# A nanobody against ribosomal protein bL21

The starting design is a 115-residue nanobody that sits against the strands and neighboring loops of its target, the bacterial large ribosomal subunit protein bL21. Nothing here is measured: structures and binding effects alike are computational predictions.

Target sequence: MYAVINFKGHQYKVKEGDKFVVNRLETEEGKNLTVKEVLMTFDEAETDIKVGHPFVEGGKVELKVLSHRLGDKIRVFKMKAKKRYMRNKGHRQNETVVEVVKIG

Starting nanobody: EVQLVESGGGLVQAGESLRLSCAASGSISDYKYLGWYRQPPGKQREGVAAIIIGGFIKYAESVKGRFAISKANAKNTVYLQMNSLRPEDTAVYYCKVILGYDEYWGQGTQVTVSS

A model of the two together, with the target as the first chain:
Amino acid sequence: MYAVINFKGHQYKVKEGDKFVVNRLETEEGKNLTVKEVLMTFDEAETDIKVGHPFVEGGKVELKVLSHRLGDKIRVFKMKAKKRYMRNKGHRQNETVVEVVKIG
Amino acid sequence: EVQLVESGGGLVQAGESLRLSCAASGSISDYKYLGWYRQPPGKQREGVAAIIIGGFIKYAESVKGRFAISKANAKNTVYLQMNSLRPEDTAVYYCKVILGYDEYWGQGTQVTVSS
């Protein structure tokens, strides 16, 4: 079972067990959250496709928060020019890793 | 009412390529689903490749790496490039689109792959 969801202004194609990265959430590690903005659902064989109007009625995707973290560093170039430590704390994005635990 | 006209099917030998086209009579730019199904002899119809709402692309496991779906909005056409064809790819291939809230199917085009 797959779903296309709208979450925090972005769209994701997801399947149960998938892990993906989003902008930092307020939800604590180990807690779940439910996404109801489900644009479409379909099976692996695409024999049963449900399209939302705008969202699939009764559709939901349960996500589990696995961790919160800072994203990858940027601006490595400045380290070469100045012999300074890289100043990337202000240029890292706060991230949350989630797992798709259930579709439907 | 949108009509779909499929073309590009035929008889080829294993290892050869074909390109299927599905021309829609109306705009496909607001699609929810643009895809290809196939029905092998004596079997149920199965999904092959799709471009899905949000621009996501999905392939059946059996065709990954060999088939490529694409579209040309200006021509209201969906394509299926089929490379390294195998006898088990023999089927009637159907175009399916979902535009707005309506589902449309083509009449199908036969692809036969001989060994």

Numbering is sequential along each chain, with no antibody scheme. Of the nanobody's binding loops, CDR2 covers the most ground. Its Ile52 and Ile53 rest on a hydrophobic patch of target Val4, Met40 and Phe42, Phe56 lies along a target strand, and Lys58 forms salt bridges with target Glu44 and Glu46. Tyr33 in CDR1 and Tyr37 in the framework hydrogen-bond to target Glu46, while CDR3 reaches target Val51 and His53.

Each round makes one or more swaps in the parent sequence, meaning the best nanobody so far.

## CDR2 and the base of CDR3

Relative to the parent sequence, Gly54Asp is predicted to strongly disfavor complex formation. This CDR2 glycine only grazes target Gln11, and with aspartate the nanobody has no reliable placement. A charge may be costly so near the hydrophobic patch.

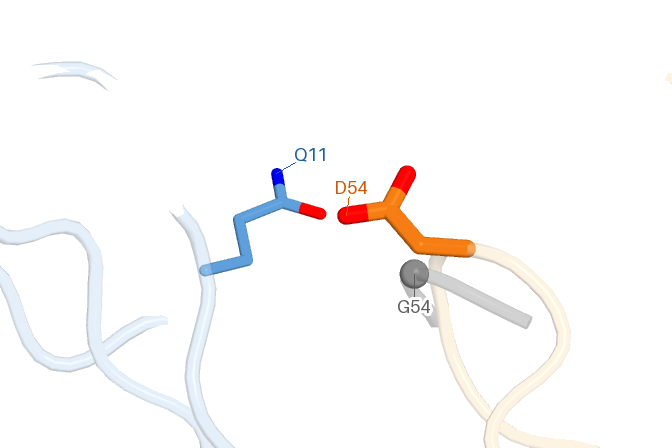
Gly54Asp overlaid on the parent's pose near target Gln11, with the old residue gray, the new one orange and target residues blue. Each close-up shows one of several predicted models, with close polar atoms joined by dashes; only those that persist from model to model count as bonds in the text.

For Phe56Tyr, the computed binding outlook is strongly negative. The phenylalanine lies against target Val4, Gln11, Tyr12 and Lys13, whereas the tyrosine variant yields no trustworthy complex. The added hydroxyl may lack either room or a hydrogen-bond partner.

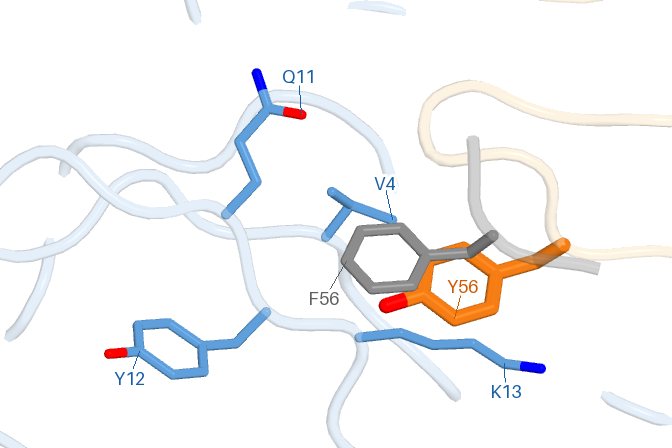
Phe56Tyr with target Val4, Gln11, Tyr12 and Lys13.

The predicted effect of Lys96Leu, at the base of CDR3, is very unfavorable. The lysine merely brushes target Ile49, yet the variant cannot be docked with confidence. So faint a contact does not explain the loss.

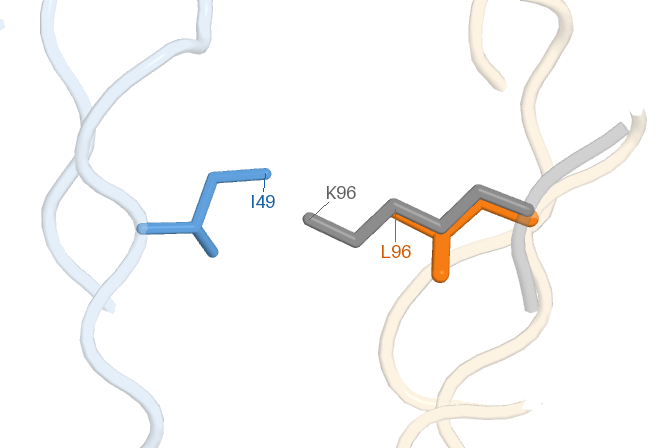
Lys96Leu beside target Ile49.

Given Ala50Tyr in CDR2, the model expects greatly diminished binding. Alanine just reaches target Glu46, and tyrosine leaves the binding geometry uncertain, perhaps because its ring crowds that target loop.

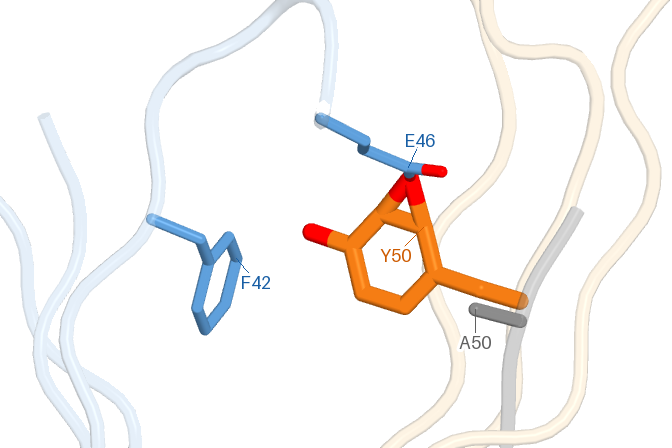
Ala50Tyr with target Phe42 and Glu46.

Taken on its own, Gly54Tyr appears to favor binding in the prediction. Where glycine hardly met target Gln11, tyrosine rests against both Gln11 and Leu39, plausibly covering surface that was left bare. Elsewhere, binder Tyr33 gains contact with target Met40, and binder Tyr101 with target Val51. Tyr54 joins the parent sequence.

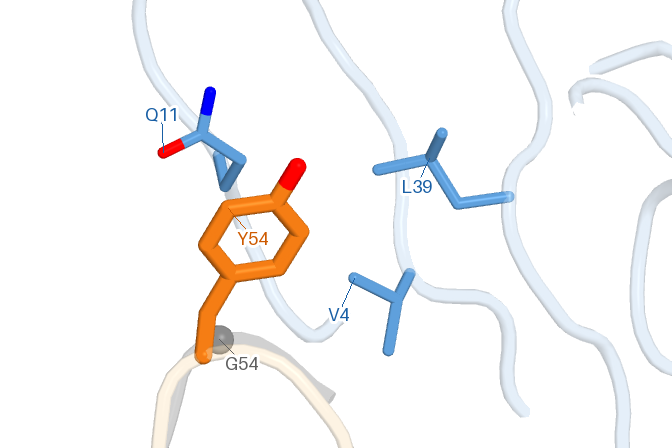
Gly54Tyr with target Val4, Gln11 and Leu39.

## Across the loops and along CDR2

Compared with this parent, Tyr33Glu, Tyr54Leu and Tyr101Arg together are predicted to make complex formation much less favorable. Tyr33 had covered target Met40, Glu46 and Ile49, Tyr54 target Gln11 and Leu39, and Tyr101 target Val51 and His53. Without these rings, no convincing arrangement emerges. The new glutamate could repel target Glu46, but the round cannot separate the swaps.

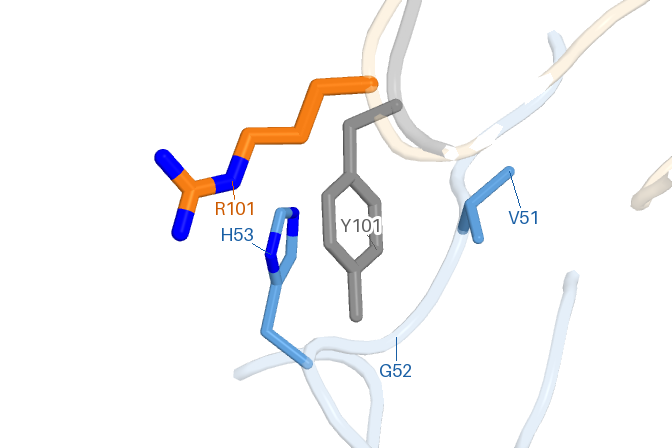
Tyr101Arg overlaid on the parent's pose, with target Val51, Gly52 and His53.

The modelled outlook for Ala50Val, Phe56Leu and Ile57Glu together is very poor. They add bulk near target Glu46, remove the ring beside target Val4 and Tyr12, and put a charge on the residue whose backbone bonds to target Lys13. The variant has no dependable pose, and any of these changes could contribute.

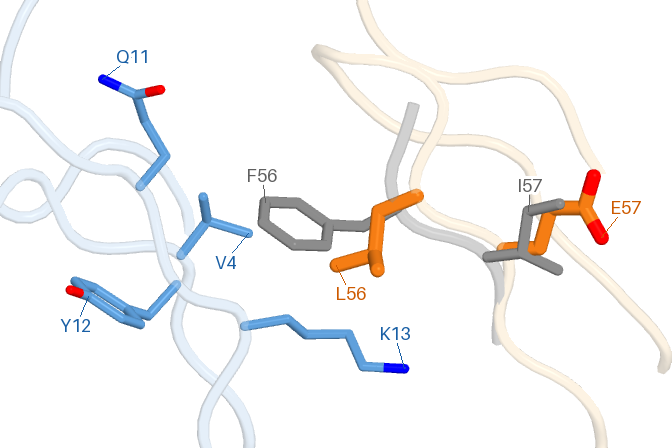
Phe56Leu and Ile57Glu overlaid on the parent's pose, with target Val4, Gln11, Tyr12 and Lys13.

Ala50Asp has a strongly unfavorable computed effect on binding. An acid replaces the methyl group next to target Glu46, and the model can no longer place the nanobody securely. Charge repulsion is plausible, but neutral tyrosine also fares badly here, so limited space may be the shared cause.

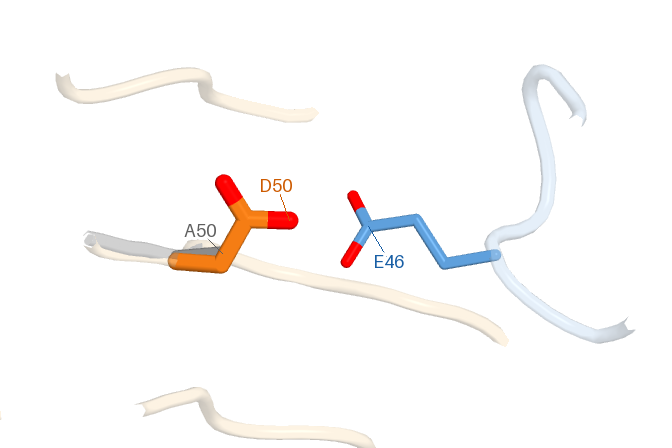
Ala50Asp overlaid on the parent's pose near target Glu46.

With Ile52Pro, Tyr54His and Ile57Leu, much weaker binding is expected. In the parent, Ile52 touches target Met40 and Phe42, Tyr54 touches target Gln11 and Leu39, and the Ile57 backbone bonds to target Lys13. The variant's position is unresolved. Proline may distort CDR2, though its effect is not isolated.

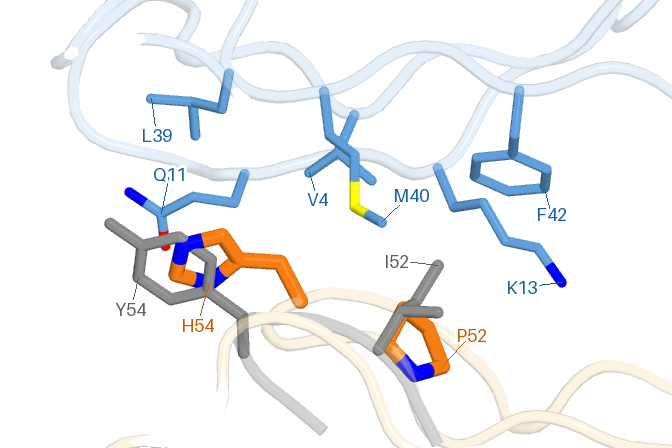
Ile52Pro and Tyr54His overlaid on the parent's pose, with target Val4, Gln11, Lys13, Leu39, Met40 and Phe42.

By itself, Tyr59Asn appears to improve predicted binding. Neither residue makes a persistent target contact from this spot at the end of CDR2, so the contacts do not account for the gain. Asn59 is carried forward alongside Tyr54.

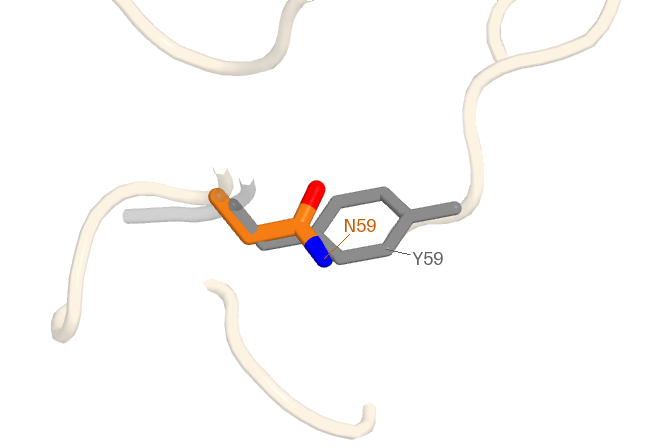
Tyr59Asn, with no target residue near enough to draw.

## Around target Val4 and Leu39

Against the updated parent, Ile53Val, Tyr54Val and Tyr101Leu seem to disfavor the modelled complex. Positions 53 and 54 both lose target Leu39, although Val53 retains target Val4 and Met40, and Val54 retains target Gln11. Leu101 keeps target His53 but loses Val51. A backbone hydrogen bond between binder Gly47 and target Ala45 also disappears. Collectively, the smaller side chains probably lack reach.

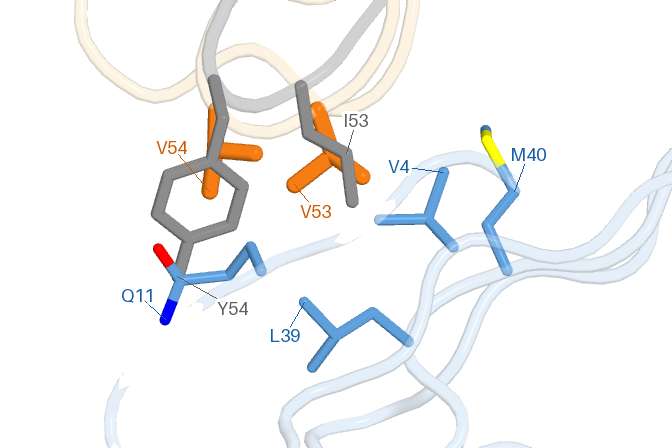
Ile53Val and Tyr54Val with target Val4, Gln11, Leu39 and Met40.

For Lys32Trp in CDR1, the binding forecast is strongly negative. Lysine leans on target Val51, whereas tryptophan meets target Leu39. The nanobody shifts, and its Ile53 loses Leu39. The bulky ring seems to win its new contact at the expense of the existing fit.

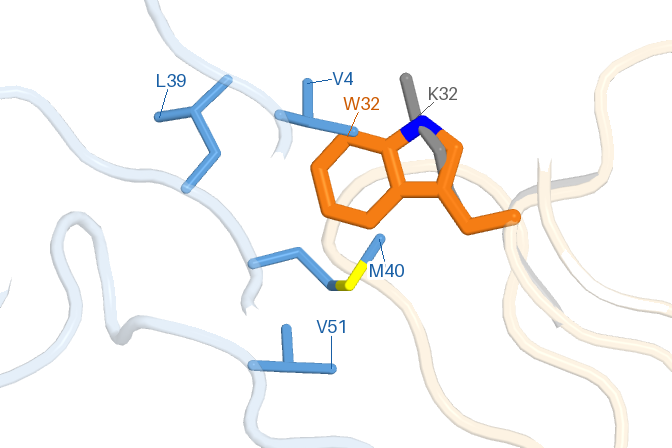
Lys32Trp with the parent overlaid on the new pose, showing target Val4, Leu39, Met40 and Val51.

The computed effect of Tyr54Leu alone is unfavorable. Leucine still touches target Gln11 but misses Leu39, and the bond from binder Gly47 to target Ala45 is again lost. Hydrophobicity apparently is not enough here, and the length and flat face of tyrosine may be what spans the site.

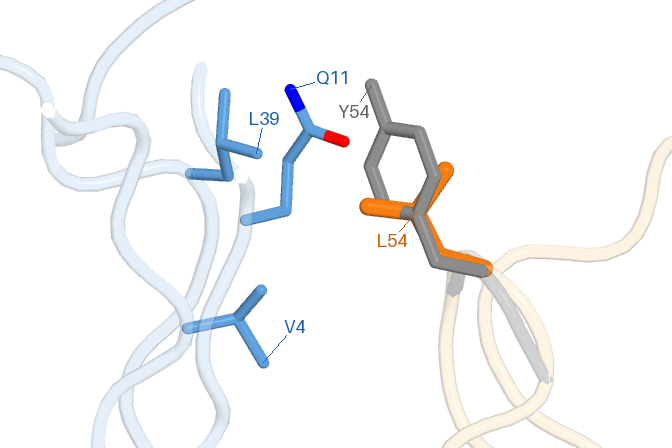
Tyr54Leu with target Val4, Gln11 and Leu39.

Given Phe56Leu alone, the model expects diminished binding. Leucine holds on to target Val4 but gives up Gln11, Tyr12 and Lys13. Together with the tyrosine result, this suggests a site suited to a broad ring with no polar tip.

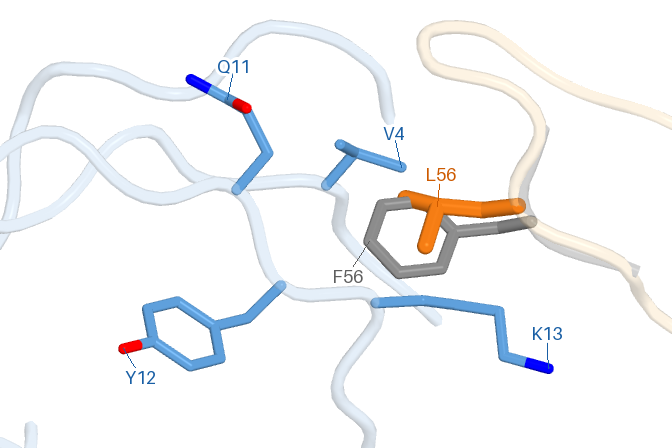
Phe56Leu with target Val4, Gln11, Tyr12 and Lys13.

## Around target Phe42 and Glu46

On its own, Tyr33Asn in CDR1 is predicted to weaken binding greatly. Tyrosine lies across target Met40, Glu46 and Ile49 and hydrogen-bonds to Glu46, while the asparagine variant finds no reliable pose. Asparagine can also donate a hydrogen bond, but is probably too short and polar to replace the ring's packing.

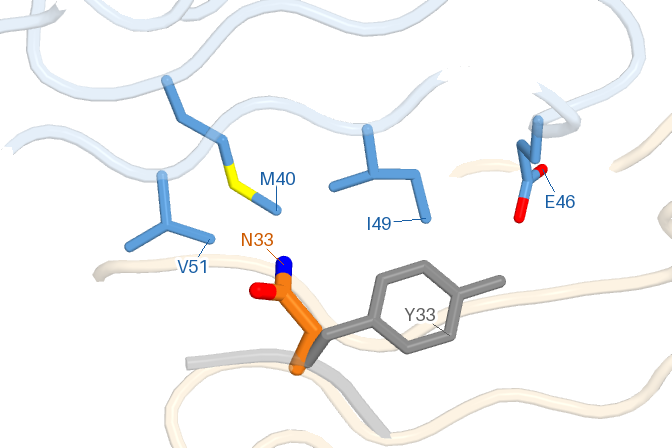
Tyr33Asn overlaid on the parent's pose, with target Met40, Glu46, Ile49 and Val51.

Relative to the parent sequence, Tyr33Trp, Leu34Ile and Lys58Val together are predicted to favor complex formation. Trp33 loses the hydrogen bond to target Glu46, but keeps tyrosine's packing partners and adds target Phe42. Position 34 makes no lasting target contact before or after. Val58 stays against target Phe42 and Glu46, giving up lysine's salt bridges, its bond to the target Glu44 backbone and its contact with target Tyr2. Binder Ile98 also gains target Ile49.

Added nonpolar packing may outweigh the lost polar bonds, since exposed salt bridges compete with water and often contribute little. No single swap can take the credit, and all three are kept.

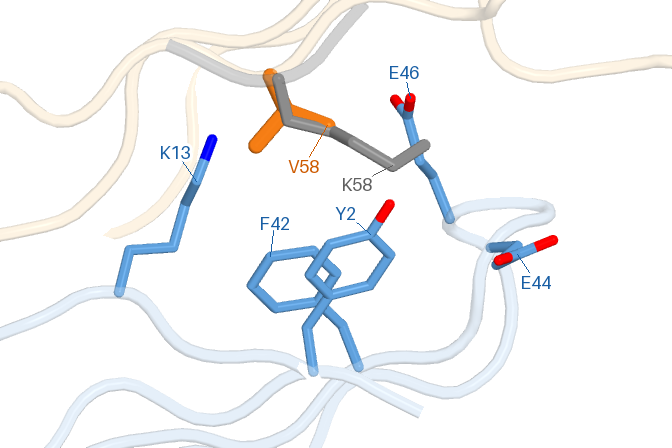
Lys58Val with target Tyr2, Lys13, Phe42, Glu44 and Glu46.

## The whole interface

The best design overall carries Tyr33Trp, Leu34Ile, Gly54Tyr, Lys58Val and Tyr59Asn. It is predicted to bind far better than the start, with a confidently modelled interface.

Final nanobody: EVQLVESGGGLVQAGESLRLSCAASGSISDYKWIGWYRQPPGKQREGVAAIIIYGFIVNAESVKGRFAISKANAKNTVYLQMNSLRPEDTAVYYCKVILGYDEYWGQGTQVTVSS

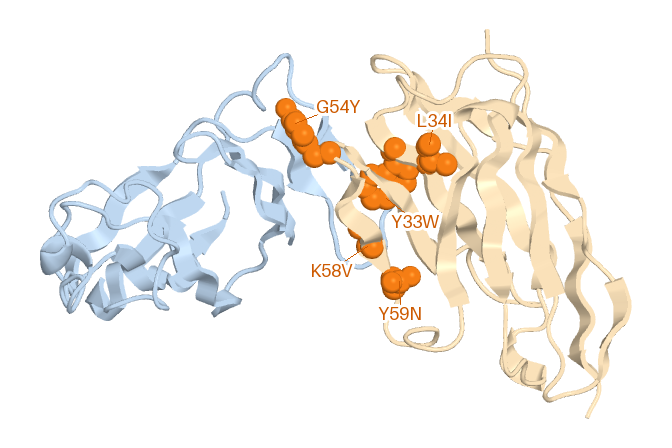
The final complex, with the target pale blue, the binder pale orange and side chains that differ from the start as orange spheres.

Against bL21, the predictions favor a hydrophobic center flanked by aromatic rings. Binder Ile52 and Ile53 cover target Val4, Leu39, Met40 and Phe42. Position 54 does best with a tyrosine spanning target Gln11 and Leu39, and position 56 with a phenylalanine along target Gln11 to Lys13, next to the backbone bond made by binder Ile57. Position 33 suits a large aromatic, and with Trp33 and Ile34 present, position 58 can be a valine with no salt bridge. Binder Lys32, Ile98 and Tyr101 cover the edge at target Ile49, Val51 and His53, while binder Tyr37 bonds to the backbone of target Glu46.

The predictions also favor Lys96 and Asn59 in the binder, for reasons the contacts leave open. They argue against shrinking the interface rings, adding a hydroxyl at 56, placing aspartate at 50 or 54, and forcing a bulky ring into 32 or 50.